Designing a nanobody against a PadR-like transcriptional regulator

The target is a PadR-like family transcriptional regulator from Actinomycetes, possibly one domain of the full protein.

Target sequence: MLLAVLEPGPLHGYAVIEALRQRSGGRFDLPTGTVYPALRALERAGHLSGDWSTVGGRKRRTYQLTGSGRRALAAERTEWRAYSSALDATLAEAT

Starting nanobody, 113 residues: DVQLQASGGGSVQAGGSLRLSCVASQNLDNFDIMGWYRQVPGSQRERVALIRDDRTNYAGSVEGRFTISRDNAKNSIYLQMNNLKPEDSAVYYCRAYGLAFYWGQGTQVTVSS

Predicted structure:
């Protein structure tokens, strides 16, 4: 899910948290203590790169997808769609 | 850091039952979809069961025999396996999707005829 919120372009950590909350309809309203370690893990795996920048006199780490991250996102979407479609099809029949 | 620890594998006679457990290092509300996969040596991992909130999905080969469930208080999902067959023998893995996809360590299930 983190790879998907970064697909449109680079975001700093708090903007990632906000994008995650908005795109999930509030389902993933997660604290910095949960999200930042996951961003660091994806960076260590080579799927993200981070750069320091200064915004309003403060340093912020901005994350963006690497080429490896874009390939991982494509693979994730294929697998997620297969799972979600099976579960969502069951719901569509219940009404 | 997300860790998924699967357990409960073992050896059982055909027709027997086993219950697999997977304990997450985080609250299960941090995940969207969780599930169980299995792998026989020389083959790809295959999906066995999925759970998302109150919704479930099963592979056709296990439907009616296996039940996936979750217990948020224990940060755990389970796979109740009934009427086991020799073809159910495999390494079973739990998997979660939340901020990313995560795999657990495997637990061996062996069903003797």
């Amino acid at each position: 899910m983190l790879l998907a919120v970064l697909e449109p372009g680079p975001l700093h950590g708090y903007a990632v948290i906000e994008a995650l909350r908005q795109r999930s309809g509030g389902r993933f309203d997660l604290p910095t203590g949960t999200v930042y370690p996951a961003l660091r893990a994806l960076e260590r795996a080579g799927h993200l790169s981070g750069d320091w920048s200064t915004v309003g006199g403060r340093k912020r780490r901005t994350y963006q997808l690497t080429g490896s991250g874009r390939r991982a996102l494509a693979a994730e979407r294929t697998e997620w769609r297969a799972y979600s479609s099976a579960l969502d099809a069951t719901l569509a029949e219940a009404t | 850091d997300v860790q998924l620890q699967a357990s409960g594998g073992g050896s059982v006679q055909a027709g027997g039952s086993l219950r697999l457990s997977c304990v997450a290092s985080q609250n299960l509300d941090n995940f969207d979809i969780m599930g169980w996969y299995r792998q026989v040596p020389g083959s790809q991992r295959e999906r066995v069961a999925l759970i998302r909130d109150d919704r479930t999905n099963y592979a056709g080969s296990v439907e009616g025999r296996f039940t996936i469930s979750r217990d948020n208080a224990k940060n755990s999902i389970y796979l109740q396996m009934n009427n086991l067959k020799p073809e159910d023998s495999a390494v079973y893995y739990c998997r979660a999707y939340g901020l990313a996809f995560y795999w657990g360590q495997g637990t061996q299930v062996t069903v003797s005829s």

Numbering runs sequentially along each chain, without an antibody scheme. The target's site is mostly helical. One stretch, from Glu76 to Asp88, mixes acidic side chains with Trp80, Tyr83 and Leu87. A largely nonpolar patch includes Met1, Leu2, Leu20, Val35, Ala38 and Leu42, and a loop supplies Arg27 and Phe28. The nanobody's CDR1 lies along that loop, CDR2 meets the region around Leu87, and CDR3 spans the nonpolar patch and the area around Glu79.

All structures and binding effects here are computed estimates, and none has been tested by experiment. The starting design is the first running best.

Candidate 1. What does Asp32Glu do in CDR1? Result: Predicted binding is weaker. Asp32 rests against the target's Phe28, whereas the longer glutamate lies against Trp80. The binder's Asp29 also loses its backbone hydrogen bond to the target's Arg27. The charge is the same, so the extra length may be unsettling the loop.

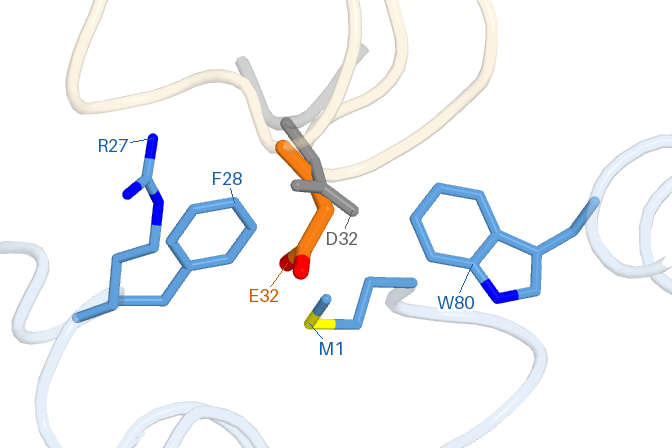
Asp32Glu near the target's Arg27, Phe28 and Trp80, with the old side chain gray, the new one orange and target residues blue. Throughout, dashed lines are the polar contacts of just the one model drawn; some don't hold up in repeat predictions, and the text doesn't count them.

Candidate 2. How does Ala100Ile fare in CDR3? Result: It is inferior by the score. Alanine only grazes the target's Met1 and Glu76, while isoleucine reaches Leu42. That is a reasonable nonpolar pairing, but the binder's framework Tyr37 stops leaning on the target's Tyr83, which may offset it.

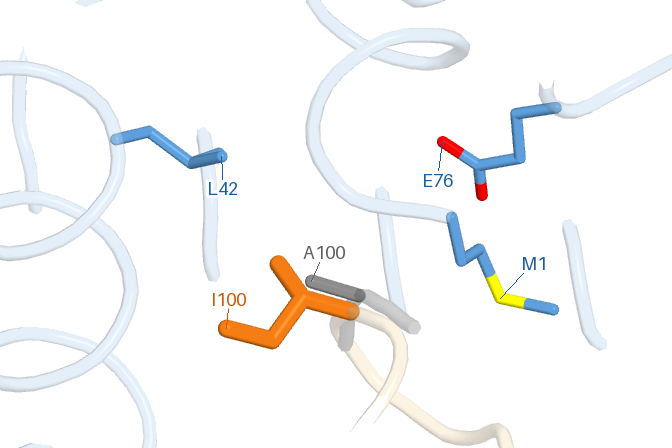
Ala100Ile with the target's Met1, Leu42 and Glu76.

Candidate 3. What follows from Asp32Ser? Result: The calculation disfavors it. Serine is smaller and uncharged, and it replaces a side chain that touches the target's Phe28. The complex cannot be modeled reliably, so no new contacts are available to explain the decline.

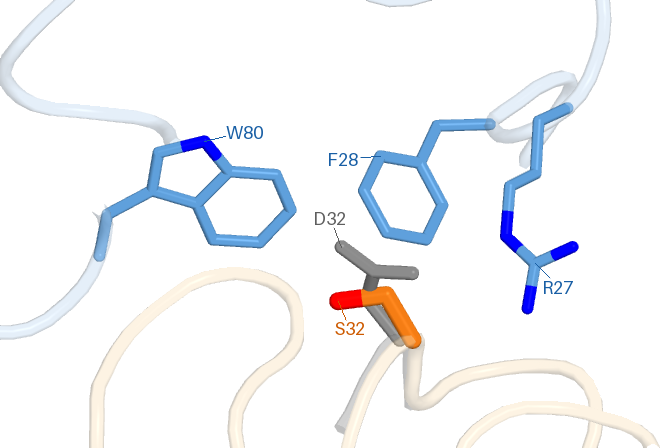
Asp32Ser with the target's Arg27, Phe28 and Trp80.

Candidate 4. What is the effect of Phe101Leu in CDR3? Result: The predicted effect is negative. The phenylalanine ring covers the target's Glu76, Glu79 and Tyr83, and leucine retains only Glu76. The binder's Gly98 gains a backbone bond to the target's Met1, but Tyr97 lets go of Met1 and Trp80, and Arg55 loses its salt bridge to Asp88. A broad ring seems to suit this helix face better.

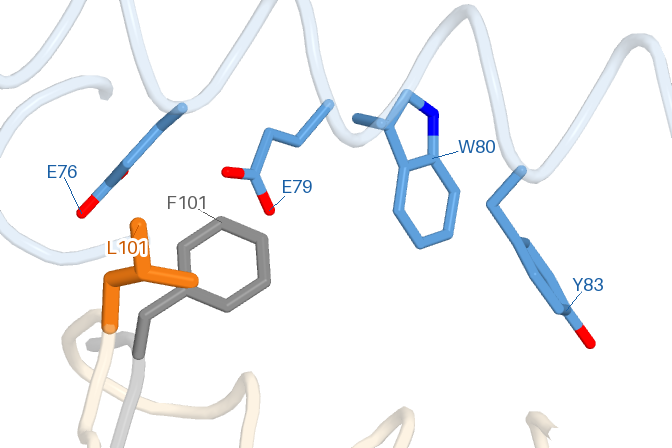
Phe101Leu with the target's Glu76, Glu79, Trp80 and Tyr83.

Candidate 5. How do Ile33Ala in CDR1 and Asn57Asp in CDR2 fare together? Result: The pair is computed to be favorable and becomes the running best. The smaller Ala33 still touches the target's Tyr83, and Asp57 keeps the contact with Ala86 while adding a hydrogen bond to Thr90. The binder's Asp32 now hydrogen-bonds to Tyr83 and holds Arg27 through a salt bridge and a backbone bond. The binder's Asp29 and Phe31 release Arg27, and Tyr37 loses its bond to Tyr83. The gain cannot be assigned to either edit alone.

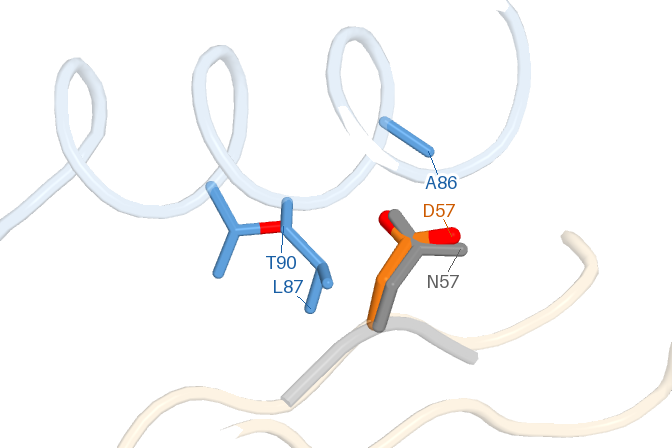
Asn57Asp with the target's Ala86, Leu87 and Thr90.

Candidate 6. What happens with Tyr97Arg in CDR3? Result: Predicted binding is much weaker. In the running best, Tyr97 hydrogen-bonds to the target's Glu79 and lies against Glu79 and Tyr83. Arginine could in principle pair with the glutamate, but no dependable structure emerges. The position probably needs the ring's shape as well as a polar tip.

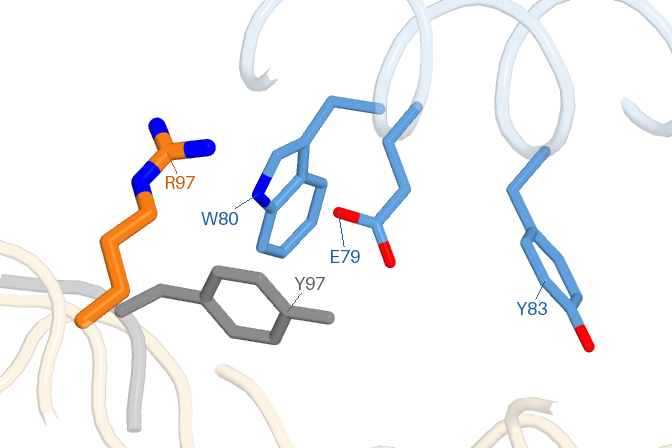
Tyr97Arg with the target's Glu79, Trp80 and Tyr83.

Candidate 7. What comes of combining Asp32Pro with Asp57Asn? Result: The pair is far inferior by the score. Proline keeps the contact with the target's Phe28 but forfeits the bonds to Arg27 and Tyr83. Asn57 retains the Thr90 hydrogen bond and adds one to the backbone of Ala86. The binder's Leu50 loses the target's Leu87, and Arg52 its bond to Ser84. Proline looks the likelier cause, though the edits are not separated.

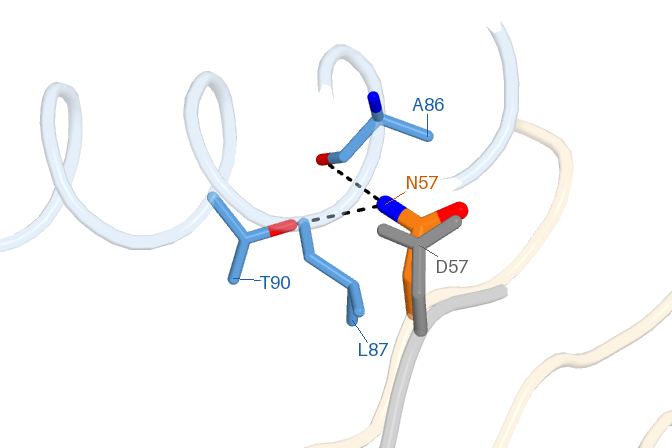
Asp57Asn with the target's Ala86, Leu87 and Thr90.

Candidate 8. How does CDR2 respond to Leu50Met with Asp53Tyr? Result: The calculation strongly disfavors the pair. Leu50 sits against the target's Tyr83 and Leu87, a good nonpolar match, while Asp53 only brushes Arg27. The edited nanobody cannot be placed with confidence, so it is unclear whether the flexible methionine, the bulky tyrosine or both are responsible.

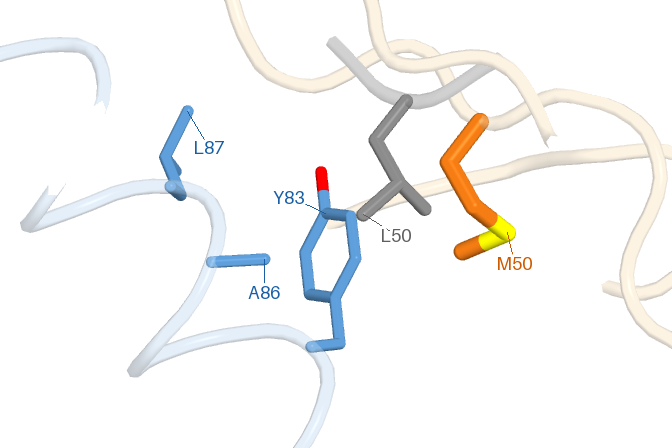
Leu50Met with the target's Tyr83, Ala86 and Leu87.

Candidate 9. What does Asp32Ile do? Result: The predicted effect is strongly negative. Isoleucine nestles against the target's Phe28 and Trp80 but cannot reproduce aspartate's salt bridge to Arg27 or hydrogen bond to Tyr83. The binder's Asp29 and Phe31 regain their backbone bonds to Arg27, while Tyr97 loses Glu79. The added nonpolar contact apparently does not repay the polar losses.

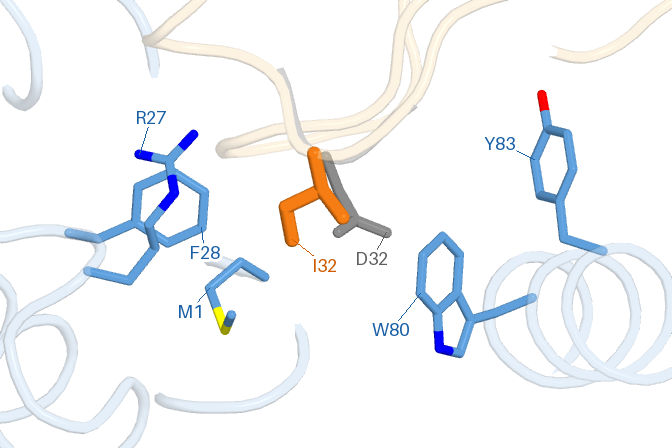
Asp32Ile with the target's Met1, Arg27, Phe28, Trp80 and Tyr83.

Candidate 10. What about Asp32Phe together with Leu50Val? Result: This is computed to be highly unfavorable. Phe32 meets the target's Phe28 and Trp80, again without the bonds to Arg27 and Tyr83. The shorter Val50 touches Tyr83 but no longer reaches Leu87, and the binder's Tyr97 stops resting on Glu79 and Tyr83. Either edit could contribute.

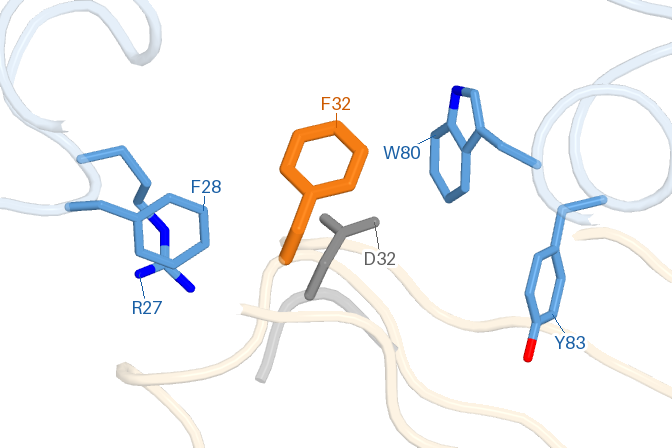
Asp32Phe with the target's Arg27, Phe28, Trp80 and Tyr83.

Candidate 11. How does Asn30Gln fare in CDR1? Result: Predicted binding falls sharply. The binder's Asn30 skims the target's Phe28, Leu30 and Thr34, and the longer glutamine settles against Thr34. Meanwhile the binder's Asp32 loses its backbone bond to Arg27, Leu50 loses Leu87, and Arg52 loses Ser84. The extra reach may shift the nanobody enough to disturb CDR2 as well.

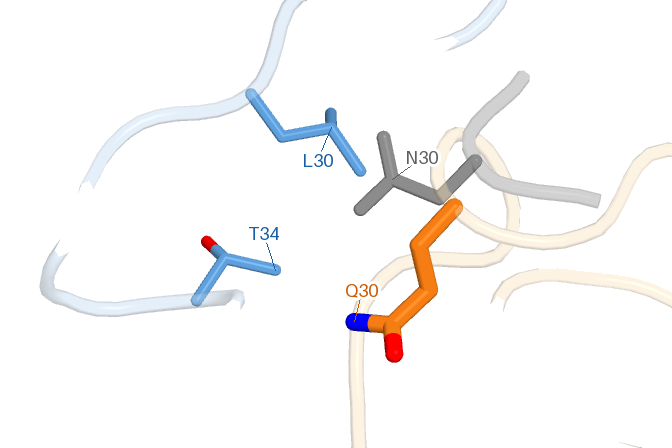
Asn30Gln with the target's Leu30 and Thr34.

Candidate 12. What is the effect of Asp53Leu in CDR2? Result: It is markedly inferior by the score. Asp53 has only a glancing contact with the target's Arg27, and leucine finds no lasting partner. The binder's Asp32 also loses its salt bridge and backbone bond to Arg27. A negative charge near this arginine may help even without close contact.

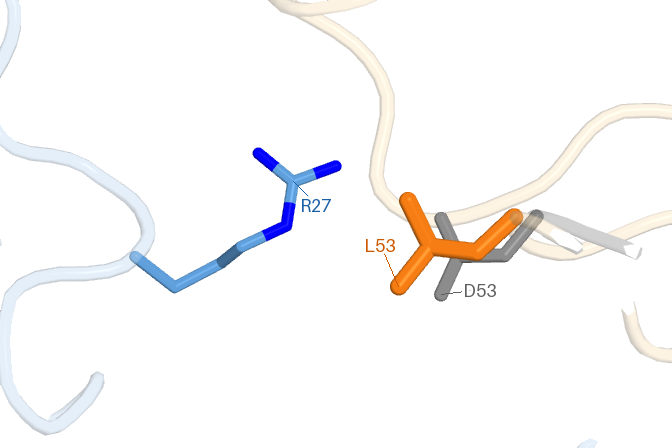
Asp53Leu with the target's Arg27.

Candidate 13. What follows from Gly98Trp in CDR3? Result: The calculation heavily disfavors it. Gly98 makes a backbone-to-backbone hydrogen bond with the target's Met1, and with tryptophan the binding arrangement becomes uncertain. Such a close approach probably leaves little room for a large ring, or depends on glycine's flexibility.

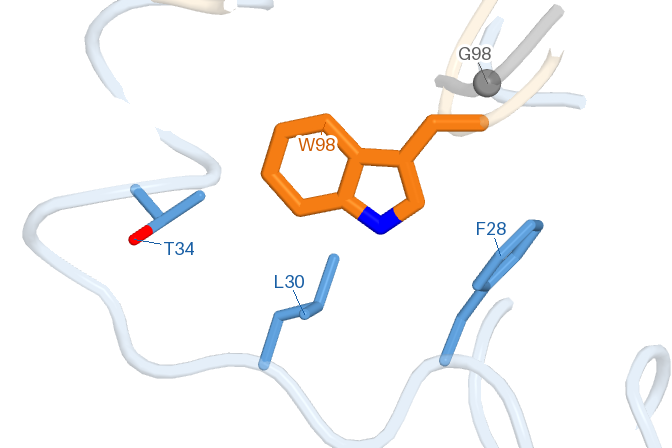
Gly98Trp with the target's Phe28, Leu30 and Thr34.

Candidate 14. How do Thr56Ile in CDR2 and Tyr102Leu in CDR3 fare together? Result: Predicted binding is far weaker. Thr56 lightly touches the target's Leu87 and Thr90, and Tyr102 has no persistent contact with the target. The pair yields no trustworthy model of the complex, and these sparse contacts do not explain the drop.

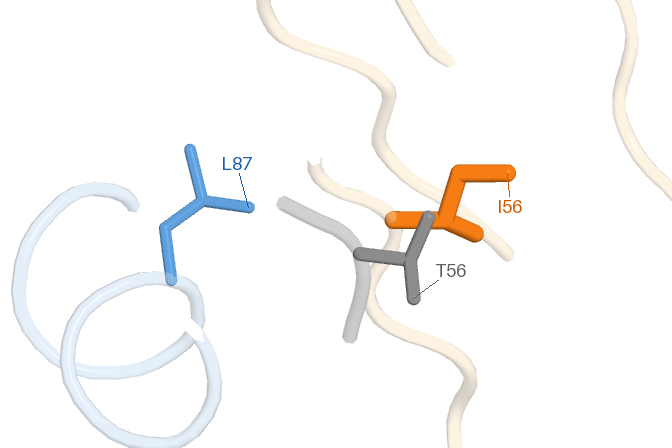
Thr56Ile with the target's Leu87.

Candidate 15. What does Ala100Arg do in CDR3? Result: The predicted effect is strongly positive, and this becomes the running best, retaining Ala33 and Asp57. Alanine hardly reaches the target's Glu76, whereas arginine lies along Ala38, Ala41 and Leu42. It forms no salt bridge, so the benefit plausibly comes from its long side chain covering more surface than isoleucine did in the starting design. The binder's Arg55 regains its salt bridge to the target's Asp88. The backbone bonding to Arg27 passes from Asp32 back to Asp29 and Phe31, and the binder's Asp32 and Asp1 lose their salt bridges to Arg27 and Arg44, respectively.

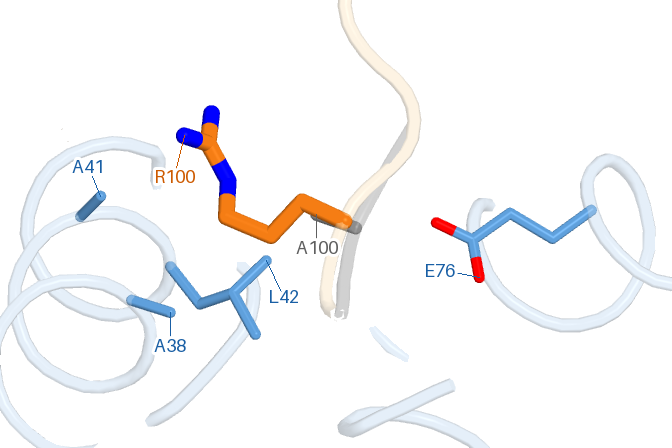
Ala100Arg with the target's Ala38, Ala41, Leu42 and Glu76.

Candidate 16. How does CDR2 respond to Thr56Met with Asp57Ile? Result: The pair is computed to be unfavorable. Position 56 trades a faint contact with the target's Leu87 for one with Thr90. Ile57 rests on Ala86 and Leu87 just as Asp57 does, and the binder's Asp53 gains a salt bridge to Arg27. These contacts offer no clear reason for the decline.

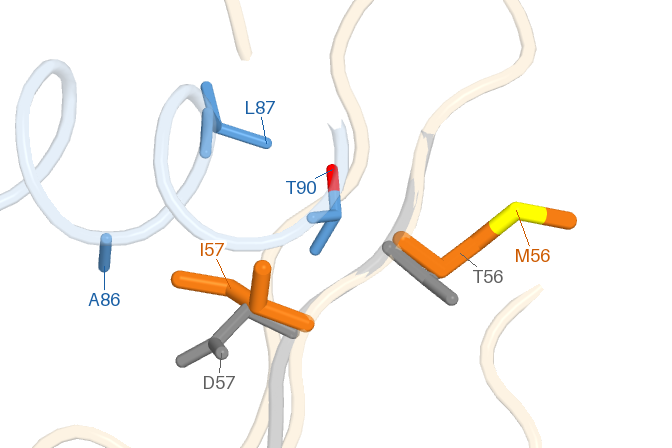
Thr56Met and Asp57Ile with the target's Ala86, Leu87 and Thr90.

Candidate 17. What happens with Ala33Trp in CDR1? Result: It is greatly inferior by the score. Tryptophan keeps alanine's contact with the target's Tyr83 and adds Trp80, and the binder's Tyr37 and Arg47 also engage Tyr83. However, Asp32 loses its hydrogen bond to Tyr83, Tyr97 loses its bond to Glu79, and Leu50 leaves Leu87. The large ring seems to crowd its neighbors out of position.

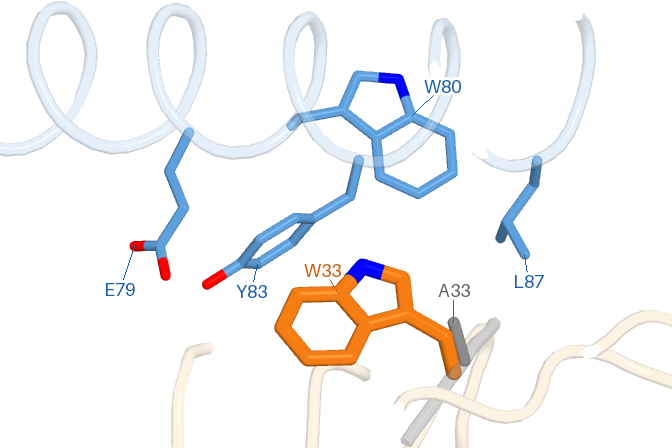
Ala33Trp with the target's Glu79, Trp80, Tyr83 and Leu87.

Candidate 18. What is the effect of Asp32Leu? Result: Predicted binding is much weaker. Leucine touches the target's Met1, Phe28 and Trp80, and the binder's Ala33 and Tyr97 also meet Trp80, but the hydrogen bond to Tyr83 disappears. Leucine is close to aspartate in shape, which suggests that the carboxylate itself matters.

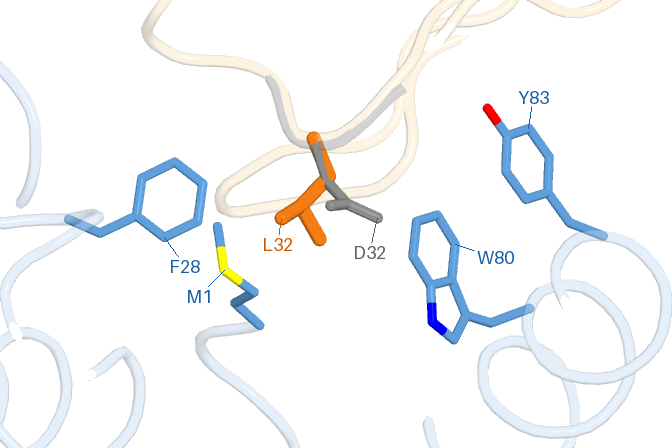
Asp32Leu with the target's Met1, Phe28, Trp80 and Tyr83.

The best design overall is candidate 15, carrying Ile33Ala, Asn57Asp and Ala100Arg. It is far superior to the start by the score, and its interface is predicted with confidence.

Final sequence: DVQLQASGGGSVQAGGSLRLSCVASQNLDNFDAMGWYRQVPGSQRERVALIRDDRTDYAGSVEGRFTISRDNAKNSIYLQMNNLKPEDSAVYYCRAYGLRFYWGQGTQVTVSS

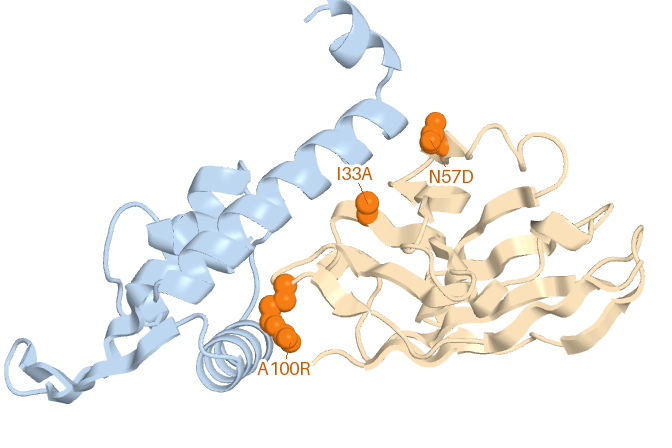
The final complex, with the target pale blue, the binder pale orange and side chains that differ from the start as orange spheres.

What does this target want from a binder? The predictions favor a CDR3 that fits both the nonpolar patch and the acidic helix face. The binder's Gly98 and Leu99 pair their backbones with the target's first residues, and Leu99, never edited here, sits among Leu2, Leu20, Leu30, Thr34, Val35 and Ala38. Position 100 does best with a long arginine across Ala38, Ala41 and Leu42. Aromatic rings are preferred at 97 and 101, beside the target's Glu79, which also forms a salt bridge with the binder's Arg95.

In CDR1, the predictions favor aspartate at 32, near the target's Phe28 and Tyr83, with a small residue at 33 and asparagine at 30. In CDR2, the favored design has Leu50 against the target's Tyr83 and Leu87, Asp53 near Arg27, Arg52 bonded to Ser84 and Arg55 paired with Asp88. Asp57 is retained, though its own contribution is never isolated.

The calculations argue against bulky rings at 33 or 98, leucine at 53, and every replacement tried for Asp32. They also give no reason to chase the target's Trp80, since each candidate that adds contact with it is predicted to bind more weakly.